# Fitting an antibody to a helix-turn-helix surface

How can an antibody bury a hydrophobic patch without stranding the charges around it? Nonpolar side chains benefit from leaving water, while charged ones need either water or a polar partner. The target, a helix-turn-helix type 11 domain-containing protein from Marinifilum, poses this problem with a largely helical site where leucine, isoleucine and methionine lie beside glutamate and lysine.

Target sequence: MNYEEFLKRMIYLKELIEKERTGTPEELANKLHISKSSVYRSINLLKNVGIPVDYSRAKGSYYLKKKKD

Starting antibody Fv: VH: QVQLVQSGAEVKKPGASVKVSCKASGYDFTWSVMHWVRQAPGQGLEWVGWIFPLFGITFYAQKFRGRVTMTRDTSISTAYMELSRLRSDDTAVYYCARAYLTSTESYMDYWGRGTLVTVSS VL: QAVLTQPPSVSGAPGQRVTISCTGSSSNIGAGNDVHWYQQLPGTAPKLLIYGNNKRPSGVPDRFSGSKSGTSASLAITGLQAEDEADYYCQSLDNLDDSQVFGGGTQLTVL

A model of the two together, with the target as the first chain:
Amino acid sequence: MNYEEFLKRMIYLKELIEKERTGTPEELANKLHISKSSVYRSINLLKNVGIPVDYSRAKGSYYLKKKKD
Amino acid sequence: QVQLVQSGAEVKKPGASVKVSCKASGYDFTWSVMHWVRQAPGQGLEWVGWIFPLFGITFYAQKFRGRVTMTRDTSISTAYMELSRLRSDDTAVYYCARAYLTSTESYMDYWGRGTLVTVSS
Amino acid sequence: QAVLTQPPSVSGAPGQRVTISCTGSSSNIGAGNDVHWYQQLPGTAPKLLIYGNNKRPSGVPDRFSGSKSGTSASLAITGLQAEDEADYYCQSLDNLDDSQVFGGGTQLTVL
């Protein structure tokens, strides 16, 4: 596995989530040049380390839930 | 106002271990890779490895695998590099350096002032 | 463990132009990986000088420039000044083992 490619992809994902510009899971998979299942794994990695990511059908994007304490 | 503040100089005997710290401020510590680079007296720069603090993922230069451990404490924005079984040729200044890492770019944009580690009998 | 090759030393008079070469291989610079340059003034930590082959961070004068071609890169310094006397390092990614590799360093002397 090329760790630098993984890190760059995760940082791009973070940038897209912050801007609410990921699109749907399929659109995000296309942006990241990975499978849709890899998108779900990437999102779960963020959740597992405590990043409050959720999906909004209204926005058509992943987003960061409200400010934490 | 990115700052990387490193721990003070260390004097060690061969066979000991040393742990150098690097406290970061002025940026999102968890999302920026931290490199460790060393420089022996009168010599060039030698990359030791990096840590990605968010996940605690590390990657070490082949030369140091088995002797180096990089860790972090995200609650105090501090990275650590521990080098074990020290030899006299491990005498060097050890730098931490932040990676400017975006989806498209990767380079070391801010450096600590260095920590001199001297290994002598 | 790959190394980028730099001349050990270069010199120039004030006002002159000097260049510092950085030669890599097909696994690093020749693979299309970016080259970055660092300046190390005596007794100080390295400082980013050029990134992404030819880009200058804020505060670096435009008399510093970089280029890359094939397996090599070059740092050019025009209008040489006494304060440019320093060590200069190139750096790139090596695809064989995903390591960061530095050049051996070049000592610039201003005559």
């Amino acid at each position: 596995m090329n760790y630098e490619e993984f890190l760059k992809r995760m940082i791009y994902l973070k940038e897209l989530i912050e801007k609410e510009r990921t699109g749907t899971p399929e659109e995000l998979a296309n942006k990241l040049h990975i499978s849709k299942s890899s998108v779900y794994r990437s999102i779960n990695l963020l959740k597992n380390v405590g990043i409050p990511v959720d999906y909004s059908r209204a926005k058509g994007s992943y987003y960061l839930k409200k400010k934490k304490d | 106002q990115v700052q990387l503040v490193q721990s003070g100089a260390e004097v060690k005997k061969p066979g000991a271990s040393v742990k150098v710290s690097c406290k970061a401020s002025g940026y999102d510590f968890t999302w920026s890779v931290m490199h460790w680079v060393r420089q022996a007296p009168g010599q060039g720069l030698e990359w030791v490895g990096w840590i990605f603090p968010l996940f605690g993922i590390t990657f070490y230069a082949q030369k140091f695998r088995g002797r180096v451990t990089m860790t972090r404490d995200t609650s105090i924005s501090t990275a650590y590099m521990e080098l074990s079984r020290l030899r006299s040729d491990d005498t060097a200044v050890y730098y931490c350096a932040r990676a400017y890492l975006t989806s498209t770019e990767s380079y070391m944009d801010y450096w600590g002032r260095g920590t001199l580690v001297t290994v002598s009998s | 463990q790959a190394v980028l090759t730099q001349p050990p030393s270069v010199s120039g008079a004030p006002g002159q132009r000097v260049t510092i070469s950085c030669t890599g291989s097909s696994s690093n610079i020749g693979a299309g990986n970016d080259v970055h340059w660092y300046q190390q003034l005596p007794g100080t930590a390295p400082k980013l000088l050029i990134y992404g082959n030819n880009k200058r961070p804020s505060g670096v004068p435009d008399r510093f420039s970089g280029s890359k071609s094939g397996t090599s890169a070059s740092l050019a310094i025009t209008g040489l000044q006494a304060e440019d006397e320093a060590d200069y390092y190139c750096q790139s990614l090596d695809n064989l083992d995903d390591s960061q590799v530095f050049g051996g360093g070049t000592q610039l002397t201003v005559l």

All structures and binding outcomes here are computed predictions, and none comes from an assay. Numbering runs sequentially along each chain, without an antibody numbering scheme. Antibody residues are marked heavy or light, and all others belong to the target. Each design is made from, and compared with, the best so far, called the reference.

## The heavy-chain loops across the helices

How does heavy T102Q + S106Y look for binding? Poor; predicted binding deteriorates. In the reference's CDR-H3, heavy Thr102 grazes Lys8, Ile11 and Glu15, while heavy Ser106 hydrogen-bonds to Glu4. The variant cannot be placed reliably on the target. Larger side chains may crowd the loop or disrupt that bond, but neither change is tested alone.

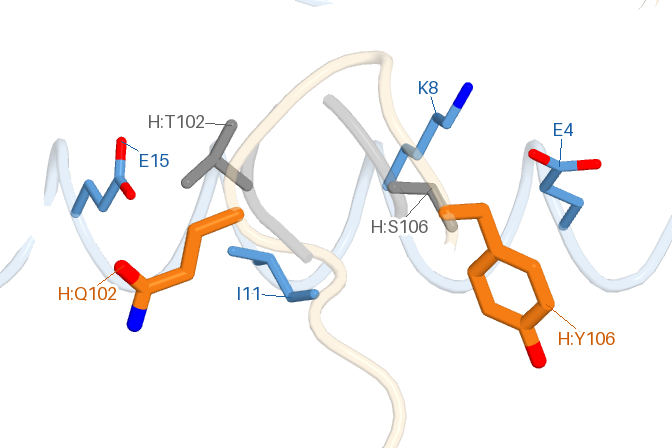
Heavy T102Q + S106Y near Glu4, Lys8, Ile11 and Glu15, with old side chains gray, new ones orange and target residues blue. Throughout, dashed lines are the polar contacts of just the one model drawn; only those that persist from model to model count as bonds in the text.

What is the expected affinity change for heavy I57L? An increase. In CDR-H2, heavy Ile57 rests against Tyr3, and leucine keeps that contact while also reaching Phe6. Moving the branch point away from the backbone probably fits the same nonpolar volume better against these rings. This design becomes the reference.

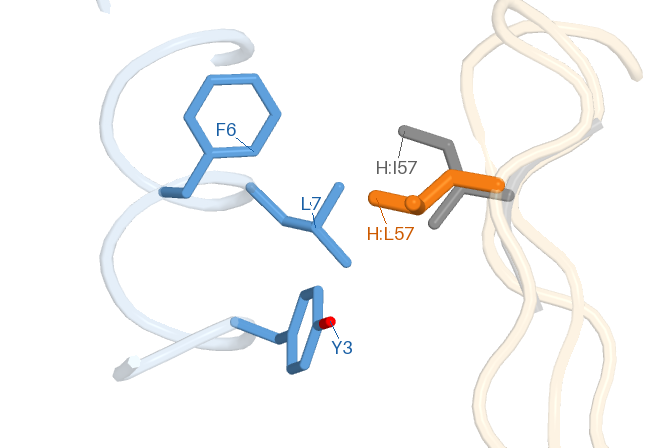
Heavy I57L beside Tyr3, Phe6 and Leu7.

Is heavy W31Y + F59Q predicted to be a stronger binder, a weaker one, or no different? Much weaker. Heavy Trp31 in CDR-H1 spans Met10, Ile11, Lys14 and Leu46, and heavy Phe59 in CDR-H2 meets Tyr3. No dependable structure emerges for the variant. Both changes remove nonpolar surface, so either could be responsible.

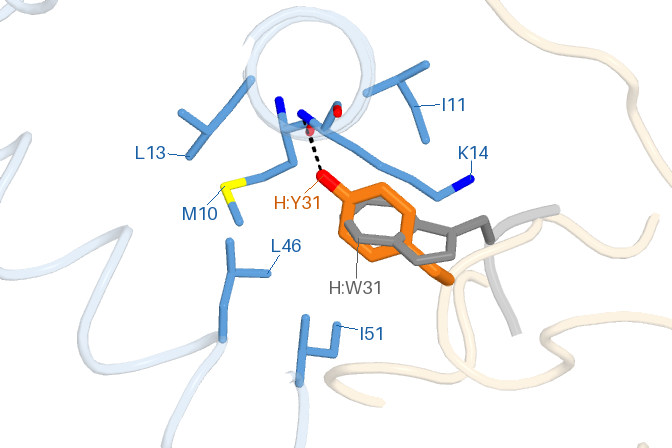
Heavy W31Y among Met10, Ile11, Lys14 and Leu46.

How does heavy W31F look on its own? Very poor; modelled binding falls sharply. The new contacts are uncertain, but phenylalanine is smaller than tryptophan and, with nothing else altered, probably cannot replace its coverage of Met10, Ile11, Lys14 and Leu46.

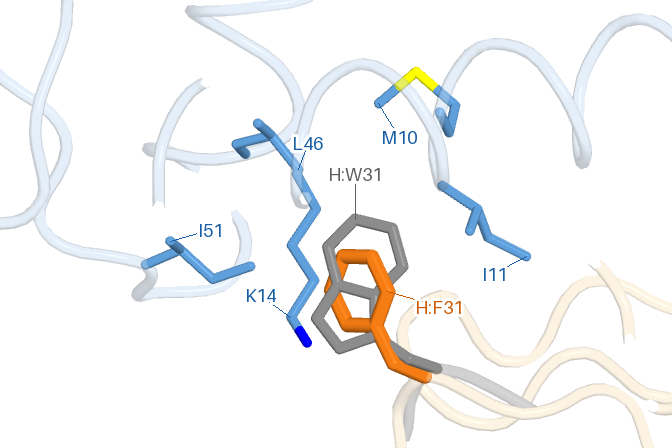
Heavy W31F with Met10, Ile11, Lys14, Leu46 and Ile51.

## The CDR3 loops and the hydrophobic patch

What affinity change is expected from heavy S103A + light D94G? None to speak of, so the reference stays. Heavy position 103 in CDR-H3 touches Tyr12 as either serine or alanine, suggesting that the hydroxyl adds little. Light position 94 in CDR-L3 has no lasting target contact before or after.

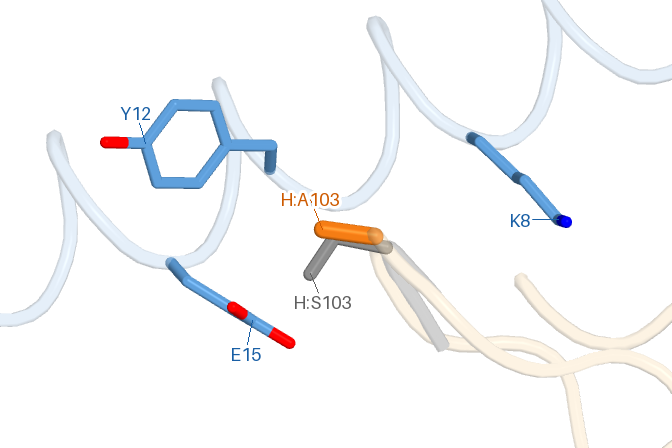
Heavy S103A near Lys8, Tyr12 and Glu15.

Where does heavy W31F + light L93K belong: stronger, weaker or unchanged? Weaker, by prediction. Heavy Phe31 keeps Lys14 and Leu46 and adds Ile51, but gives up Met10 and Ile11. Light Leu93 only brushes Glu4, whereas lysine lies against it and forms a salt bridge. Elsewhere, heavy Asp28 pairs with Lys14, heavy Leu57 loses Phe6, and heavy Ser103 loses Tyr12. The setback is smaller than with heavy W31F alone, suggesting that a partner for Glu4 partly compensates.

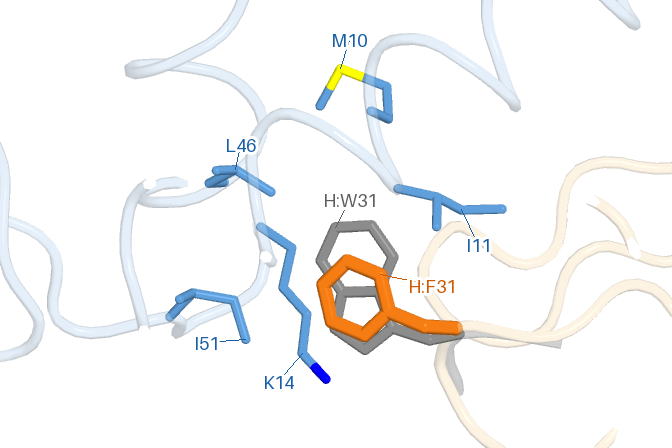
Heavy W31F facing Met10, Ile11, Lys14, Leu46 and Ile51.

What is the outlook for heavy W31Y + T102W? Very poor; computed binding deteriorates greatly. The design shrinks the ring covering Met10 and Ile11 and puts a bulky one where heavy Thr102 merely skims Lys8 and Ile11. Lost packing and crowding are both plausible, but there is no trustworthy complex to distinguish them.

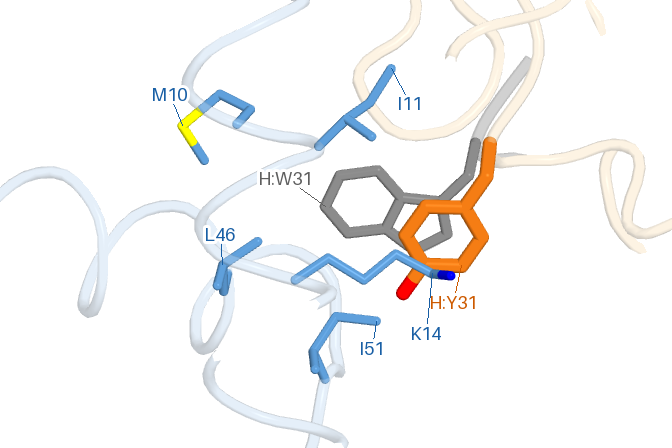
Heavy W31Y, laid onto the earlier design's pose, near Met10, Ile11, Lys14 and Leu46.

What is the expected affinity change for heavy L54A? A decrease. Heavy Leu54 in CDR-H2 nestles against Val49 and Ile51, where a helix gives way to a loop. The variant's placement is unresolved, but alanine's methyl group is probably too short to cover these nonpolar residues.

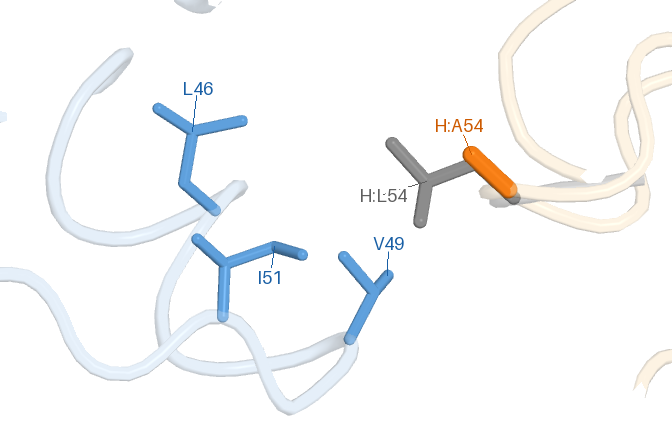
Heavy L54A beside Leu46, Val49 and Ile51.

Does heavy W31D + L101Y sort as stronger, weaker or unchanged? Far weaker in the prediction. In the reference, heavy Trp31 covers the patch around Met10, and heavy Leu101 in CDR-H3 lies along Leu7, Lys8 and Ile11. The new contacts cannot be assigned. Burying an aspartate could be costly, and tyrosine may not fit the leucine's space.

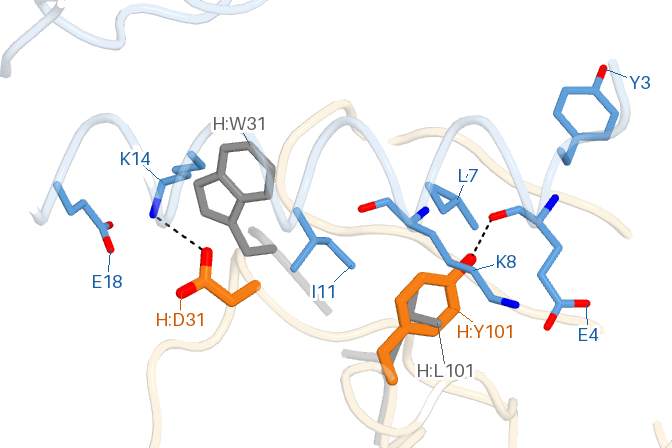
Heavy W31D + L101Y with Leu7, Lys8, Ile11 and Lys14.

How does heavy W31L + F52I look for binding? Very poor; predicted binding drops steeply, and no convincing arrangement is found. Heavy Phe52 in CDR-H2 ordinarily covers Leu7, a helical turn from where heavy Trp31 meets Met10 and Ile11. Smaller aliphatic side chains may leave gaps along this stripe, though their separate effects are unknown.

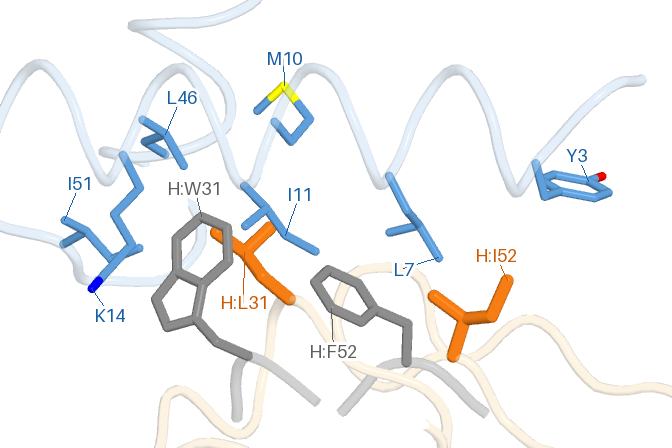
Heavy W31L + F52I near Leu7, Met10, Ile11 and Lys14.

What should happen to modelled affinity with heavy W31F + L57F? A large decrease. The changes affect the contacts around Met10 and those of heavy Leu57 with Tyr3 and Phe6, and the resulting geometry is uncertain. Because heavy W31F alone fares similarly, this says little about phenylalanine at heavy position 57.

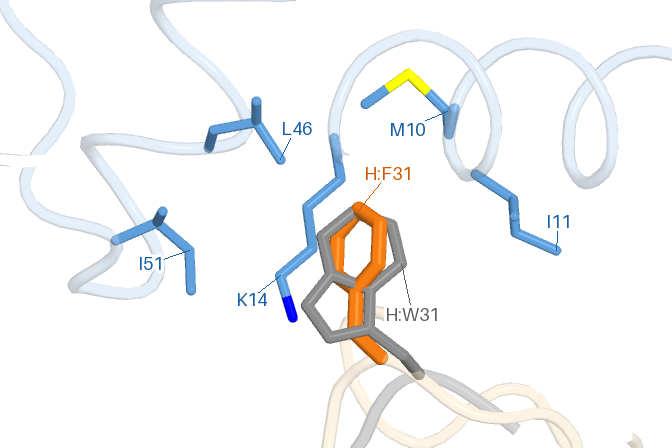
Heavy W31F beside Met10, Ile11, Lys14, Leu46 and Ile51.

Is heavy S103A alone a stronger binder, a weaker one, or no different? No different to speak of, by prediction, and it is not kept. Alanine again preserves the Tyr12 contact. Heavy Ser106 settles against Glu4 while heavy Leu57 slips from Tyr3, with no evident net effect.

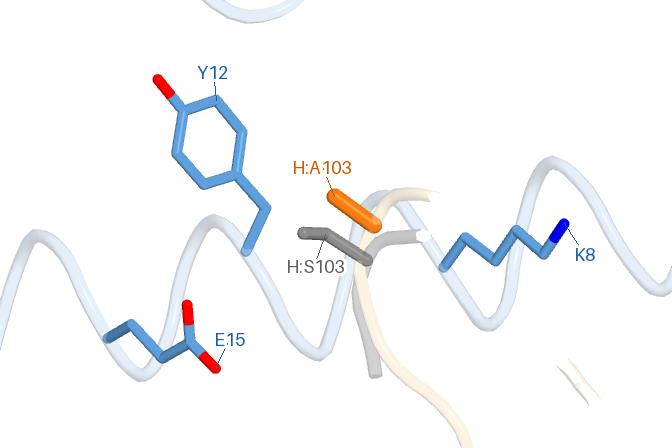
Heavy S103A with Lys8, Tyr12 and Glu15.

## Around the target's charged residues and N-terminus

How does heavy E105Q look for binding? Very poor; computed binding worsens sharply. Heavy Glu105 in CDR-H3 makes only glancing contact with Lys8, and the variant has no reliable placement. So slight a contact does not explain the loss. Removing the charge might weaken a longer-range attraction or alter the loop's shape.

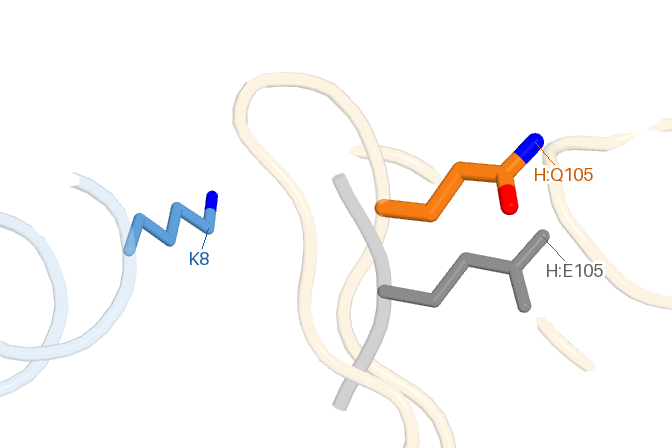
Heavy E105Q near Lys8.

What is the expected affinity change for heavy W31F + A99Y? An increase, and this design becomes the reference. Heavy Ala99 in CDR-H3 has no stable target contact, but tyrosine reaches Glu4, lying against it and forming a hydrogen bond. Heavy Phe31 keeps Lys14 and trades Met10, Ile11 and Leu46 for Ile51. Heavy Asp28 gains a salt bridge to Lys14, heavy Val33 meets Leu7, and heavy Ser106 hydrogen-bonds to Glu4, while heavy Leu57 loses Tyr3.

Heavy W31F alone does much worse against the same reference, so adding heavy A99Y reverses its predicted effect, plausibly by giving the Glu4 carboxylate a donor. Whether the tyrosine would help without the phenylalanine is untested.

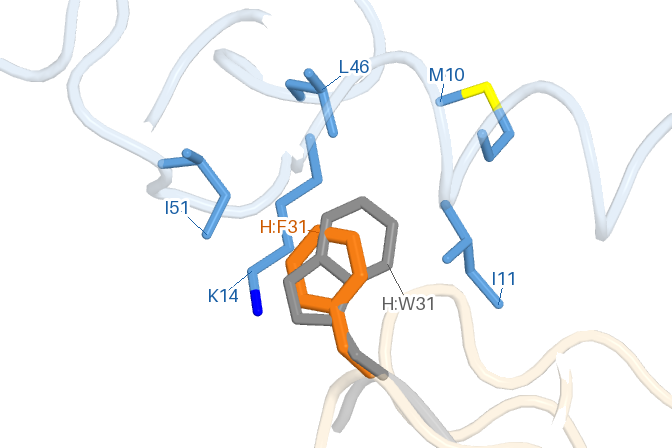
Heavy W31F amid Met10, Ile11, Lys14, Leu46 and Ile51.

Which bin suits light D97S: stronger, weaker or unchanged? Weaker, as modelled. Neither aspartate nor serine at this CDR-L3 position holds a contact with the target here, but light Leu93 loses its contact with Glu4. The effect may be indirect, through the loop's conformation.

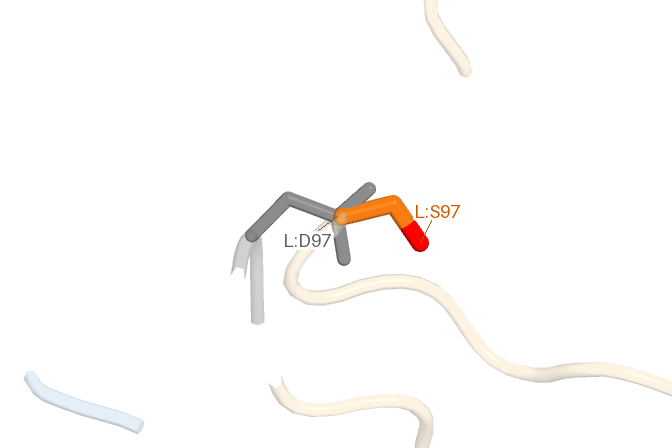
Light D97S, with no target residue close enough to be drawn.

What are the prospects for heavy F55H + L101G? Very poor; predicted binding falls a long way. Heavy Phe55 in CDR-H2 sits among Phe6, Met10, Leu45 and Val49, and heavy Leu101 covers Leu7, Lys8 and Ile11. Histidine brings polarity to a greasy site, while glycine removes a side chain and adds flexibility. Either could hurt, and the variant's structure is too uncertain to say more.

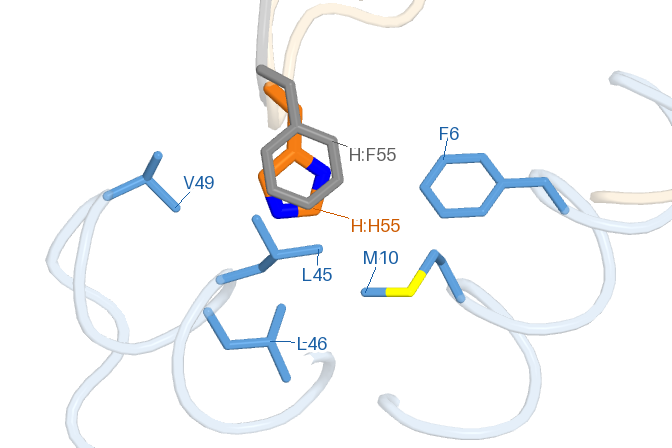
Heavy F55H, laid onto the earlier design's pose, among Phe6, Met10, Leu45 and Val49.

What affinity change is expected for heavy D28G + S103D? A large decrease. Glycine removes the CDR-H1 salt bridge to Lys14, and heavy Asp103 lacks the serine's contact with Tyr12. Heavy Tyr99 and light Leu93 also stop resting against Glu4, although heavy Phe52 gains Met10. The lost charge pair is a plausible cause, but the new aspartate may share the blame.

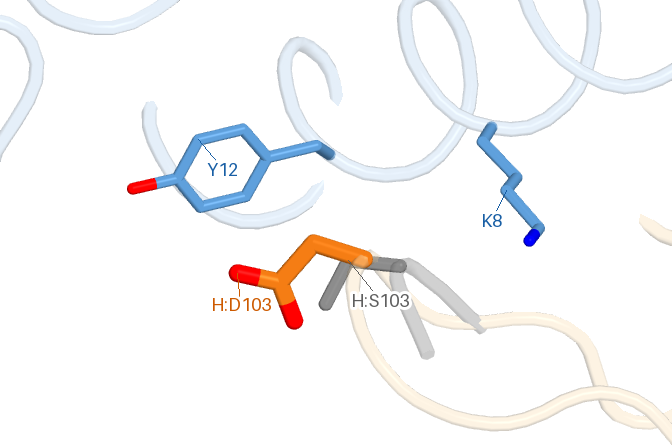
Heavy S103D near Lys8 and Tyr12.

Is light D94G + D97S stronger, weaker or unchanged? A stronger binder in the prediction, and the new reference. Neither original aspartate holds on to the target. Light Gly94 does not either, but light Ser97 now hydrogen-bonds to the backbone of Met1 and Tyr3. Light Asn95 meets Glu4, and light Leu96 makes a backbone hydrogen bond to it. Heavy Leu57 trades Phe6 for Tyr3, heavy Val33 leaves Leu7, and heavy Tyr99 loses its hydrogen bond to Glu4.

Light D97S alone is unfavorable, and light D94G makes little difference beside heavy S103A on an earlier reference, so the changes appear to cooperate. Glycine may let the loop bend toward the target, and shedding negative charge may ease its approach to Glu4.

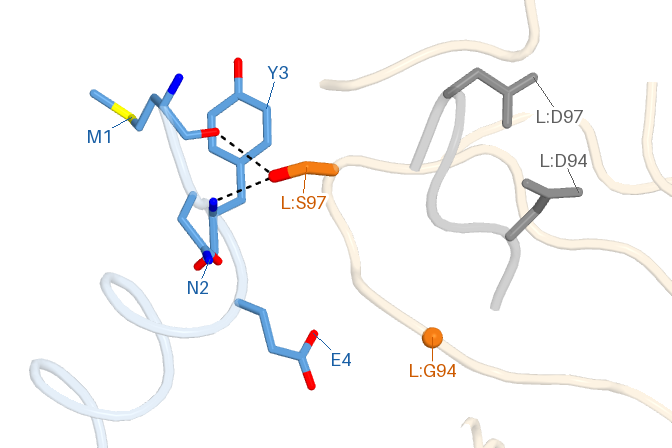
Light D94G + D97S near Met1, Asn2, Tyr3 and Glu4, with the old binder laid onto the new pose.

## The whole interface

The best design carries heavy W31F + I57L + A99Y and light D94G + D97S. It is predicted to bind far better than the start, with moderate confidence in its modelled interface.

Final sequence: VH: QVQLVQSGAEVKKPGASVKVSCKASGYDFTFSVMHWVRQAPGQGLEWVGWIFPLFGLTFYAQKFRGRVTMTRDTSISTAYMELSRLRSDDTAVYYCARYYLTSTESYMDYWGRGTLVTVSS VL: QAVLTQPPSVSGAPGQRVTISCTGSSSNIGAGNDVHWYQQLPGTAPKLLIYGNNKRPSGVPDRFSGSKSGTSASLAITGLQAEDEADYYCQSLGNLSDSQVFGGGTQLTVL

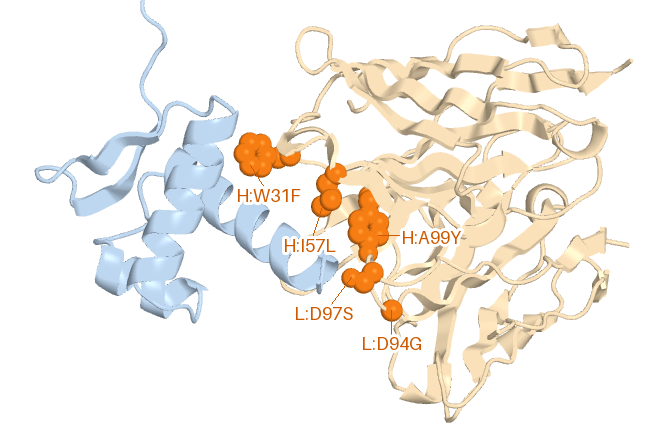
The final complex, with the target pale blue, the binder pale orange and side chains that differ from the start as orange spheres.

The predictions favor a broad nonpolar surface on the heavy chain. Heavy Trp50, Leu57 and Phe59 gather around Tyr3, heavy Phe52 and Leu101 cover Leu7 and Ile11, and heavy Leu54 and Phe55 together reach Phe6, Met10, Val49 and Ile51. Leucine is preferred to isoleucine at heavy position 57 and to alanine at heavy position 54. Heavy position 31 suits an aromatic ring, with phenylalanine improving on the tryptophan design only alongside heavy Tyr99.

Around that surface, they favor polar partners: heavy Asp28 for Lys14, despite the like charge of nearby Glu18, and a CDR-L3 with light Gly94 and Ser97 together to engage Glu4 and the N-terminal backbone. Heavy position 103 accepts serine or alanine. They argue against neutralizing heavy Glu105, against designs that otherwise shrink the nonpolar contacts or make them polar, and against taking heavy W31F or light D97S without its companion change.